A nanobody against a probable inosine/xanthosine triphosphatase

How does a binder hold a surface where greasy side chains lie among exposed backbone and positive charges? It must cover the nonpolar parts without stranding the polar ones. Our target, a probable inosine/xanthosine triphosphatase from Methanobacteriales, poses this problem across a patch of helices and loops. Every structure and binding effect here is computed rather than measured.

The target: MRVKVGSQNPVKIKAAKNVLEKIYKKVEVKGVKVDPGVPDQPIGLEQTIKGAINRAQRAYKDCDLSIGIESGLLEAPHTLTGYIDLQWCATYNGKTTTLGVSAGFEYPPKVIKKVLEEGKEVGDIMDKITGIKNLGEKTGAIAVLTRGLLDRTENTEQCILMAMIPYLNPKLYKLR

The starting nanobody: EVQLVESGGGLVQAGGSLRLSCVASGITYPLYFMAWYRQPPGNERDWVATIVGDDTGYADSVKGRFTVSRDNAKNTLYLQMNSLEPEDTATYYCWDFYEEIWGQGTLVTVSS

Modelled complex:
Amino acid sequence: MRVKVGSQNPVKIKAAKNVLEKIYKKVEVKGVKVDPGVPDQPIGLEQTIKGAINRAQRAYKDCDLSIGIESGLLEAPHTLTGYIDLQWCATYNGKTTTLGVSAGFEYPPKVIKKVLEEGKEVGDIMDKITGIKNLGEKTGAIAVLTRGLLDRTENTEQCILMAMIPYLNPKLYKLR
Amino acid sequence: EVQLVESGGGLVQAGGSLRLSCVASGITYPLYFMAWYRQPPGNERDWVATIVGDDTGYADSVKGRFTVSRDNAKNTLYLQMNSLEPEDTATYYCWDFYEEIWGQGTLVTVSS
């Protein structure tokens, strides 16, 4: 089974391989660079989900399945900061799109403030805080904030697996 | 109460090596995100090295010469300093991200 991921981020590629190898016997996963067609720091479901769908569709070439993953901030009442970070995964098989989402979390208030007031993306803020370049291609902010209890690869696997649920149950979800 | 205590500083000739230690006490979680800073005489504290889990980062001035590491069984952060230069003369501090605390520092003097 040939799979394209609409990103060259090694965490997203590794997460896709880890999940899909549990479902299919032979899996080849390749990352491709695509334009998500949304802001660098998506805010709200529309921007975030559109980015994930665009990445999947624009990566669909010479493959059986494509995957797009986009993180964004969702406004959420009764939170400390007003925002939950979520990773959305879209799959595309040439006809049908399916979606899934990871567990979500709040960034520290100082991080959210910089996003809203300075227009910075959370990844750049976390790189500056840690002094580690491209942290989002490594253990990620979630590992920092959980003290290593969960890393970005594991969180990304969640949204991919959730998006794959209809493929595990094609009759229940009426996938042909 | 969380406390950080640095040790291993001293006088060393240029080209020499030192290993600094920072022992953390009162920690209820494993060491995950910690850093080394240094304050040259009469100057501000400068970032030297960071460790976050298995990931490390270094200031350009120390890359290839210094190595940060951690031993969670001993609650200890290390800084291996090789090929020391007089410009490395400073008080070295460890810093814990989560508690936002500093150690008292250990003086490193590198002579010509």
């Amino acid at each position: 089974m040939r799979v394209k991921v609409g990103s060259q981020n090694p965490v997203k590629i590794k997460a896709a391989k880890n999940v899909l190898e549990k479902i299919y016997k032979k899996v080849e996963v390749k990352g491709v660079k695509v334009d998500p067609g949304v802001p660098d720091q998506p805010i709200g479901l529309e921007q975030t989900i559109k980015g994930a769908i665009n990445r999947a569709q624009r990566a669909y070439k010479d493959c059986d399945l494509s995957i797009g993953i986009e993180s964004g901030l969702l406004e959420a009442p009764h939170t400390l900061t007003g925002y939950i970070d979520l990773q959305w995964c879209a799959t595309y098989n040439g006809k049908t799109t399916t979606l899934g989402v990871s567990a979500g979390f709040e960034y520290p208030p100082k991080v959210i403030k910089k996003v809203l007031e300075e227009g910075k993306e959370v990844g750049d803020i976390m790189d500056k805080i840690t002094g580690i370049k491209n942290l989002g291609e490594k253990t990620g902010a979630i590992a920092v904030l959980t003290r290593g209890l969960l890393d970005r690869t594991e969180n990304t696997e969640q949204c991919i697996l959730m998006a794959m649920i209809p493929y595990l149950n094609p009759k229940l979800y009426k996938l042909r | 109460e969380v406390q950080l205590v640095e040790s291993g500083g001293g006088l060393v000739q240029a080209g020499g090596s030192l290993r600094l230690s920072c022992v953390a006490s009162g920690i209820t979680y494993p060491l995950y995100f910690m850093a080394w800073y240094r304050q040259p005489p009469g100057n501000e504290r400068d970032w030297v090295a960071t460790i976050v889990g298995d990931d490390t980062g270094y200031a350009d001035s120390v890359k290839g010469r210094f190595t940060v590491s951690r031993d969670n069984a001993k609650n200890t952060l290390y800084l291996q300093m090789n090929s020391l230069e007089p410009e490395d003369t400073a008080t070295y501090y460890c810093w814990d991200f989560y508690e936002e605390i500093w150690g008292q520092g250990t003086l490193v003097t590198v002579s010509s």

Numbering runs sequentially along each chain, with no antibody scheme. Every swap is in the binder, and residues numbered 129 or higher belong to the target.

We begin in CDR2, where Thr50 packs on target Thr130 and hydrogen-bonds to its backbone, Asp55 lies against Lys138, and Thr56 grazes Ile132. What would you expect from Thr50 to Asn, Asp55 to His and Thr56 to Pro? Probably much weaker binding, so we keep the starting design. No reliable pose emerges. Proline may distort the loop, but the three swaps cannot be separated.

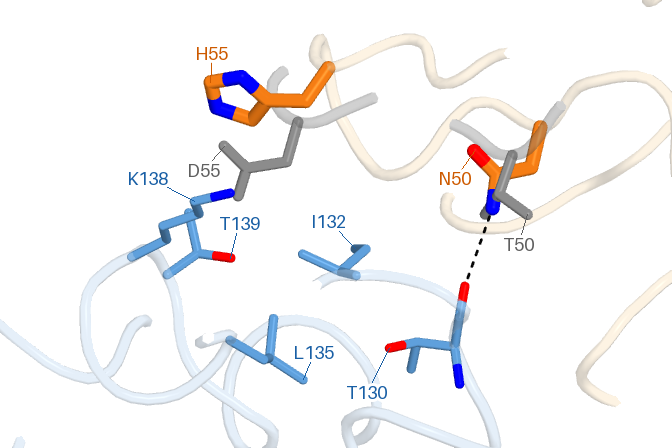
Asp55 to His and Thr50 to Asn near Thr130, Ile132 and Lys138, with old side chains gray, new ones orange and target residues blue. Each close-up shows one of several predicted models, with close polar atoms joined by dashes; the discussion ignores those that don't recur across predictions.

In CDR1, Tyr32 hydrogen-bonds to Thr139 and covers Ala143, Val144, Arg147 and Gly148. Thr56 only brushes Ile132, as CDR3's Glu100 does target Lys110. What is the expected outcome of Tyr32 to Gln, Thr56 to Ile and Glu100 to Gln? Probably improved binding, and this becomes the running best. Neither glutamine makes lasting contact, and Ile56 stays marginal. However, binder Tyr29 gains Leu149, and Pro30 gains Gly148 and Leu149, so a resettled CDR1 may compensate for the missing ring.

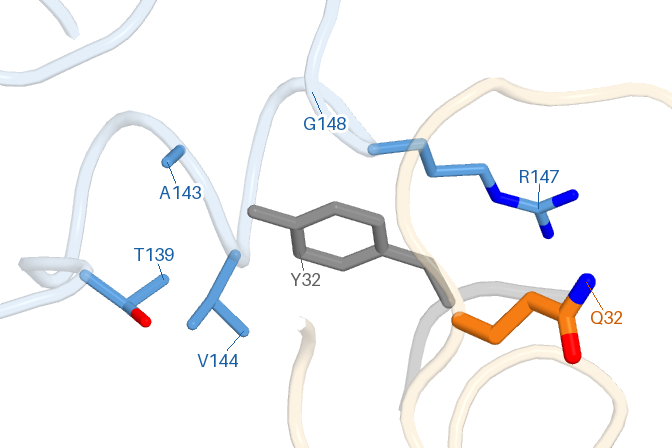
Tyr32 to Gln beside Thr139, Val144 and Arg147.

Tyr29 now rests on Arg147 and Leu149, and Pro30 on Gly148 and Leu149. CDR3's Tyr98 packs on Arg147 and hydrogen-bonds to the Val144 backbone. Could Tyr29 to His, Pro30 to Val and Tyr98 to Phe cost the binder some grip? Yes, the predicted grip loosens sharply, and we discard them. The pose becomes uncertain, perhaps because both rings against Arg147 change together and phenylalanine lacks a hydrogen-bonding hydroxyl.

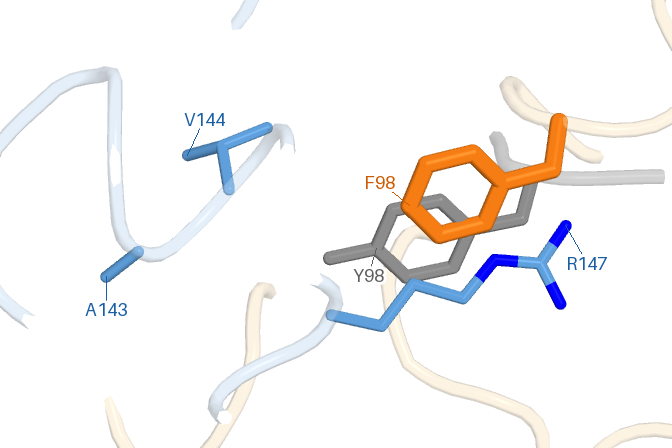
Tyr98 to Phe beside Ala143, Val144 and Arg147.

Thr50 still packs on Thr130 and bonds to its backbone. Which way does binding move with Thr50 to Ser alone? Upward, by prediction, and we keep serine. The hydrogen bond survives while the packing disappears, suggesting that the hydroxyl does the useful work and the methyl is dispensable or crowds this spot.

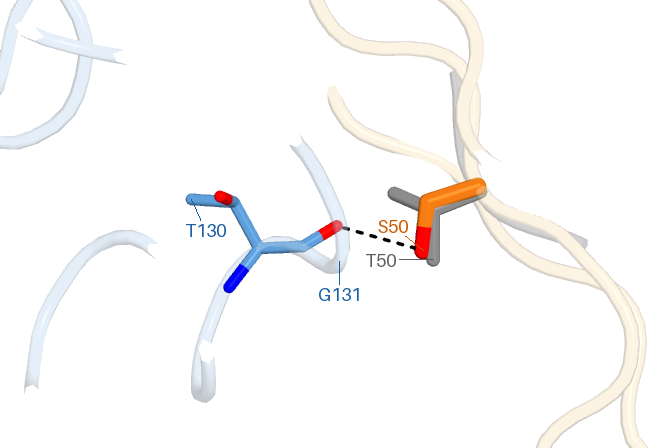
Thr50 to Ser beside Thr130 and Gly131.

In this design, CDR1's Leu31 covers Thr139, Ala143, Val144, Arg147 and Gly148, with a backbone-to-backbone hydrogen bond to Arg147. Ser50 bonds to Thr130. What would you expect from Leu31 to Ala with Ser50 to Gly? Probably far weaker binding, so the running best stands. No dependable pose is found. Losing leucine's bulk, serine's hydroxyl or both could be responsible.

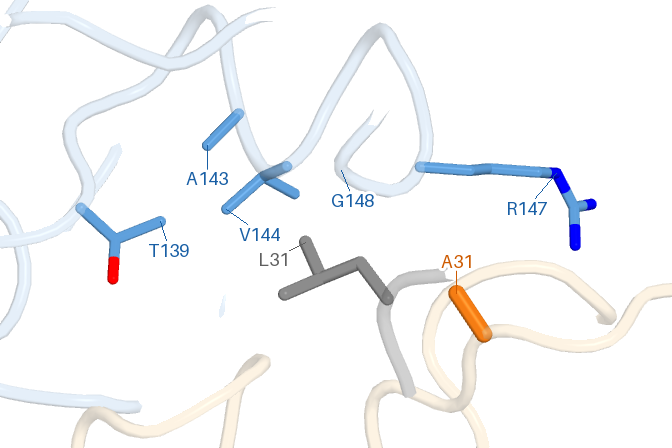
Leu31 to Ala beside Thr139, Ala143, Val144 and Arg147.

Gln32 has no stable partner, and Ile56 skims Ile132. What is the expected outcome of reverting them, Gln32 to Tyr and Ile56 to Thr? Probably improved binding, giving a new running best that retains Ser50 and Gln100. Tyr32 again covers Ala143, Val144, Arg147 and Gly148, while Thr56 remains peripheral. Leu31 lets go of Arg147, Pro30 trades Gly148 for a backbone hydrogen bond to Arg147, and binder Phe97 gains Val144. The ring plausibly fills this patch well, though the contacts do not explain why both removing and restoring it accompany gains.

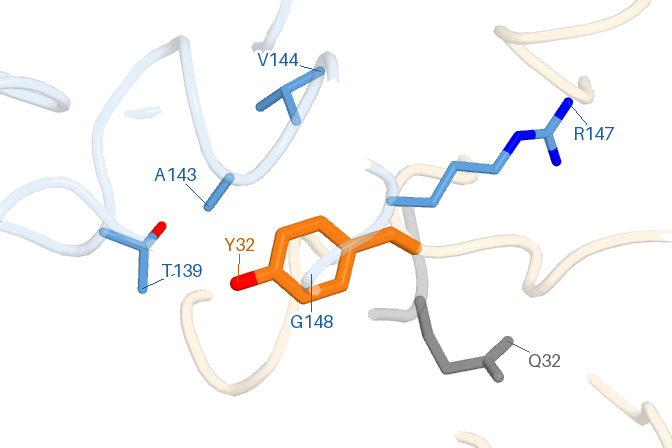
Gln32 to Tyr beside Ala143, Val144, Arg147 and Gly148.

Tyr29 and Tyr98 both lean on Arg147, and Tyr98 also bonds to Val144. Could Tyr29 to Asn with Tyr98 to Thr cost some grip? Yes, the modelled grip loosens greatly, and the tyrosines stay. Both replacements still touch Arg147, but the hydrogen bonds from position 98 and Pro30 vanish. Small polar groups probably substitute poorly for rings lying against arginine.

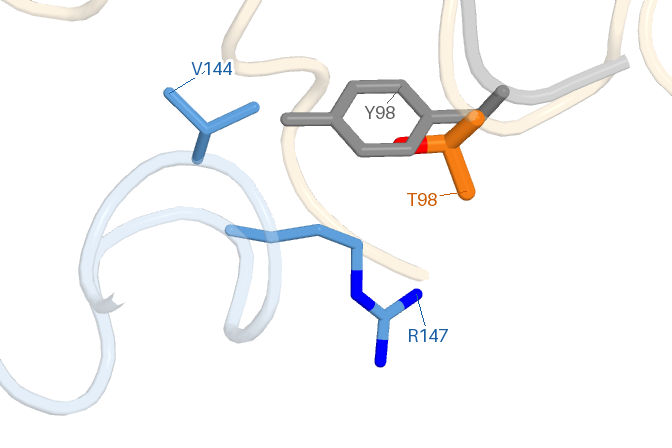
Tyr98 to Thr beside Val144 and Arg147.

Asp55 sits against Ile132 and Lys138, while CDR3's Glu99 has no consistent contact. Which way does binding move with Asp55 to Leu and Glu99 to Asp? Upward in the prediction, and both join the running best. Leu55 keeps the same neighbours, and Asp99 stays uninvolved. Leucine may suit isoleucine and the hydrocarbon stem of lysine better than a carboxylate does, although the accompanying swap could contribute.

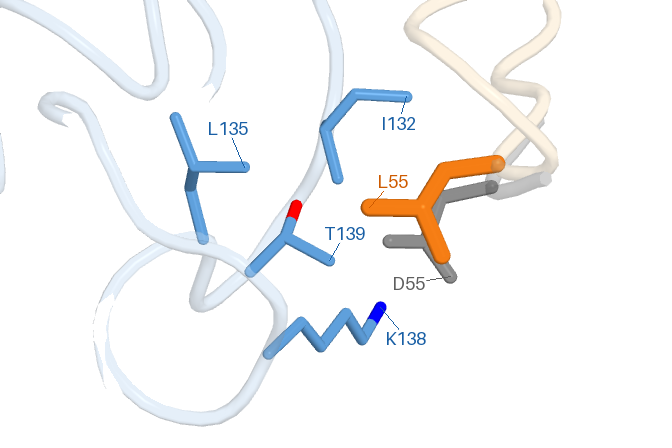
Asp55 to Leu beside Ile132 and Lys138.

Tyr29 now has a backbone hydrogen bond to Arg147 as well as packing there, and Tyr32 covers its patch around Val144. What would you expect from Tyr29 to Arg with Tyr32 to Phe? Probably weaker binding, so neither is kept. Phe32 preserves the ring's contacts, but Arg29 brings positive charge close to Arg147, a likely source of repulsion. The backbone bonds at positions 29 and 30 go, and binder Phe33 leaves Val144.

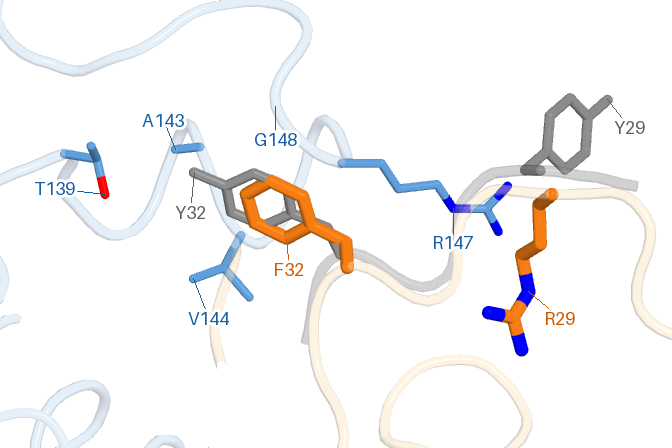
Tyr32 to Phe and Tyr29 to Arg near Val144 and Arg147.

Pro30 bonds through its backbone to Arg147, and CDR2's Val52 nestles against Thr130 and Ile132. What is the expected outcome of Pro30 to Tyr with Val52 to Thr? Probably diminished binding, and we move on without them. Tyr30 keeps the bond, while Thr52 holds Thr130 but exchanges Ile132 for Val144. A hydroxyl may sit badly among these nonpolar groups, or the loop may miss proline's stiffness.

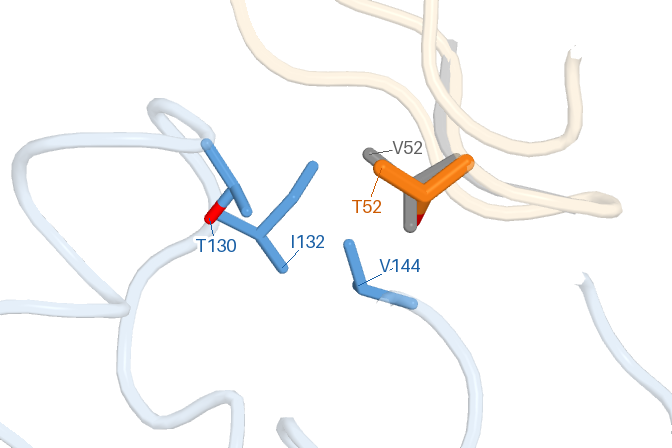
Val52 to Thr beside Thr130, Ile132 and Val144.

CDR1's Phe33 spans Ile129, Thr130 and Val144, while Pro30 holds Arg147. Could Pro30 to Trp with Phe33 to Leu cost some grip? Yes, the computed loss is large, and both are dropped. Trp30 finds no lasting partner, and Leu33 misses Ile129. Leu31 moves onto the target, but Tyr29 loses its backbone bond and Tyr32 leaves Ala143 and Val144. The whole loop appears to shift unfavorably.

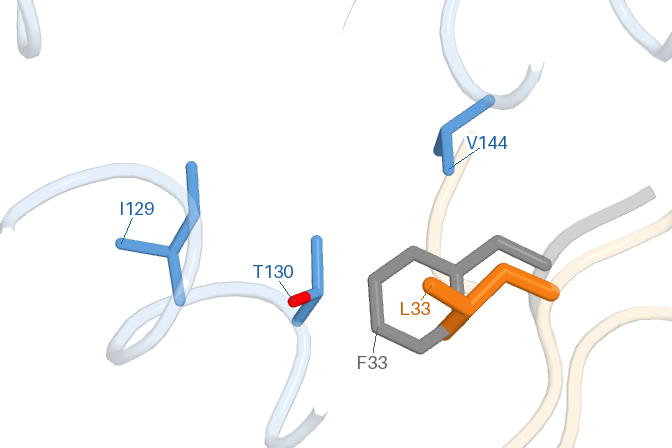
Phe33 to Leu beside Ile129, Thr130 and Val144.

Tyr29 packs on and bonds to Arg147, while CDR2's Gly57 just reaches Gly131 and Ile132. Which way does binding move with Tyr29 to Trp and Gly57 to Asp? Steeply downward, by prediction, leaving the running best unchanged. Trp29 packs without the bond, and Asp57 loses touch. Phe33 slides from Ile129 and Val144 to Ile132, Phe97 gains Thr130, and framework Trp47 leaves Gly131, suggesting that added bulk or charge displaces the binder.

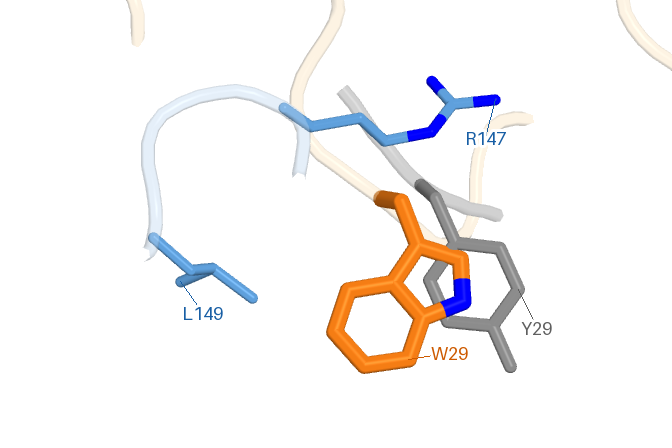
Tyr29 to Trp beside Arg147 and Leu149.

Pro30 and Ser50 hydrogen-bond to Arg147 and Thr130, respectively. What would you expect from Pro30 to Asp with Ser50 to Thr? Probably much weaker binding, so we decline both. The bonds persist, and Thr50 packs on Thr130 and Ile132, but Val52 loses Ile132. Crowding would fit the earlier preference for serine, although losing proline may matter as much or more.

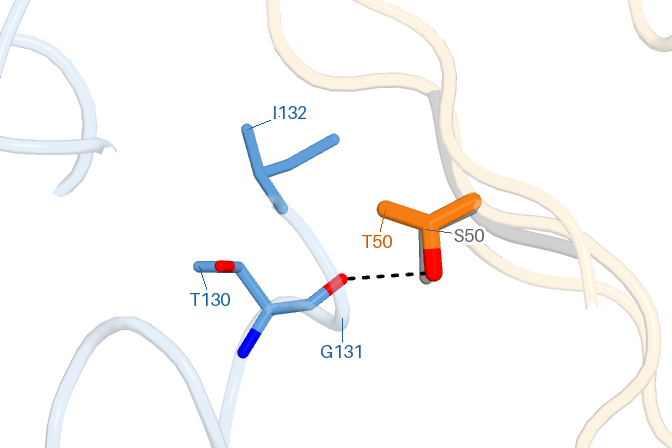
Ser50 to Thr beside Thr130, Gly131 and Ile132.

Consider again Tyr29 on Arg147 and Ser50 on the Thr130 backbone. What is the expected outcome of Tyr29 to Phe with Ser50 to His? Probably greatly diminished binding, and neither carries forward. Phe29 still packs and His50 meets Ile132, but both hydrogen bonds disappear. Despite new contacts elsewhere, Phe33 loses Ile129, Trp47 loses Gly131 and Val52 loses Thr130. Histidine may be too large for serine's place.

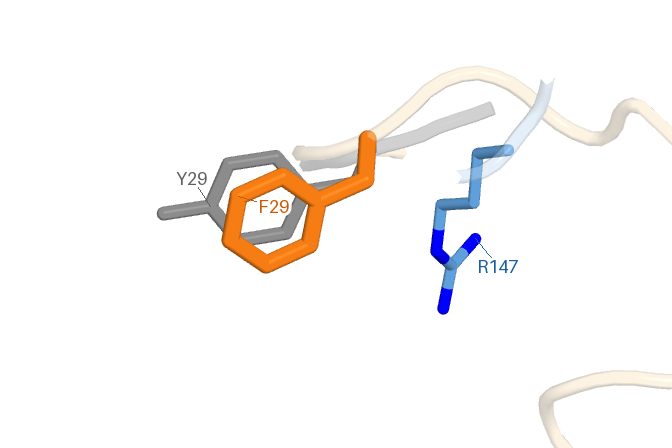
Tyr29 to Phe beside Arg147.

Val52 touches Thr130 and Ile132, and Tyr98 links Arg147 with the Val144 backbone. Could the modest swaps Val52 to Ile and Tyr98 to Phe cost some grip? Yes, the predicted grip loosens sharply, and the running best holds. Both keep their packing partners, yet the bond to Val144 goes, along with the backbone bonds of Tyr29 and Pro30 and Phe97's contact with Val144. Tyrosine's hydroxyl may steady this whole edge, though isoleucine's extra bulk could also disturb it.

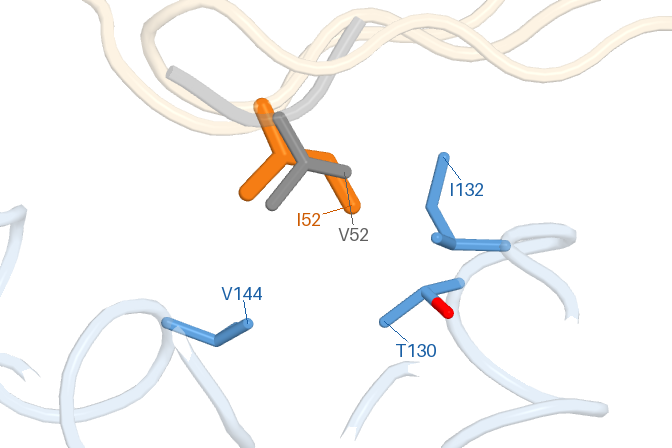
Val52 to Ile beside Thr130, Ile132 and Val144.

Phe33 lies on Ile129, Thr130 and Val144, and Tyr98 engages Val144 and Arg147. Which way does binding move with Phe33 to Tyr and Tyr98 to Ile? Far downward in the model, so both are rejected. No trustworthy pose remains. The pair may push a hydroxyl into a greasy spot while removing one that had a partner.

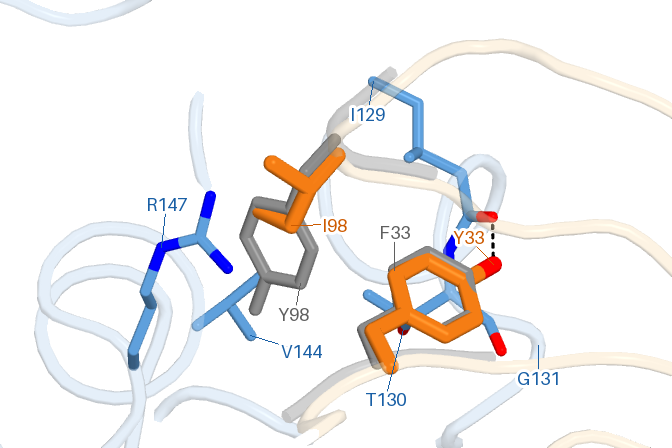
Phe33 to Tyr and Tyr98 to Ile near Ile129, Thr130, Val144 and Arg147.

The best design overall therefore carries Thr50 to Ser, Asp55 to Leu, Glu99 to Asp and Glu100 to Gln. It is predicted to bind far better than the start, with a confidently modelled interface.

Its sequence: EVQLVESGGGLVQAGGSLRLSCVASGITYPLYFMAWYRQPPGNERDWVASIVGDLTGYADSVKGRFTVSRDNAKNTLYLQMNSLEPEDTATYYCWDFYDQIWGQGTLVTVSS

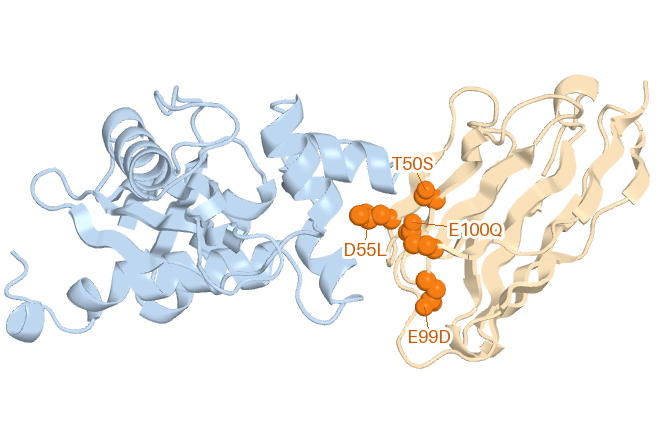
The whole final complex, with the target pale blue, the binder pale orange and side chains that differ from the start as orange spheres.

So what does this target want? The predictions favor binder Tyr29 and Tyr98 against target Arg147, with Tyr98 bonding to the Val144 backbone and Pro30 helping to present CDR1's backbone to the arginine. They favor an aromatic ring at position 32 over Ala143 through Gly148, and nonpolar Phe33 and Phe97 on Ile129 and Val144. Around Thr130, Gly131 and Ile132, they favor a small hydroxyl at position 50, compact Val52 and framework Trp47, with Leu55 reaching Lys138.

They argue against positive charge beside Arg147, bulk at positions 50 and 57, and replacing Tyr29, Pro30, Phe33 or Tyr98. Only the preference for Ser50 over threonine is tested in isolation, so the rest remains inference from modelled contacts and combined swaps.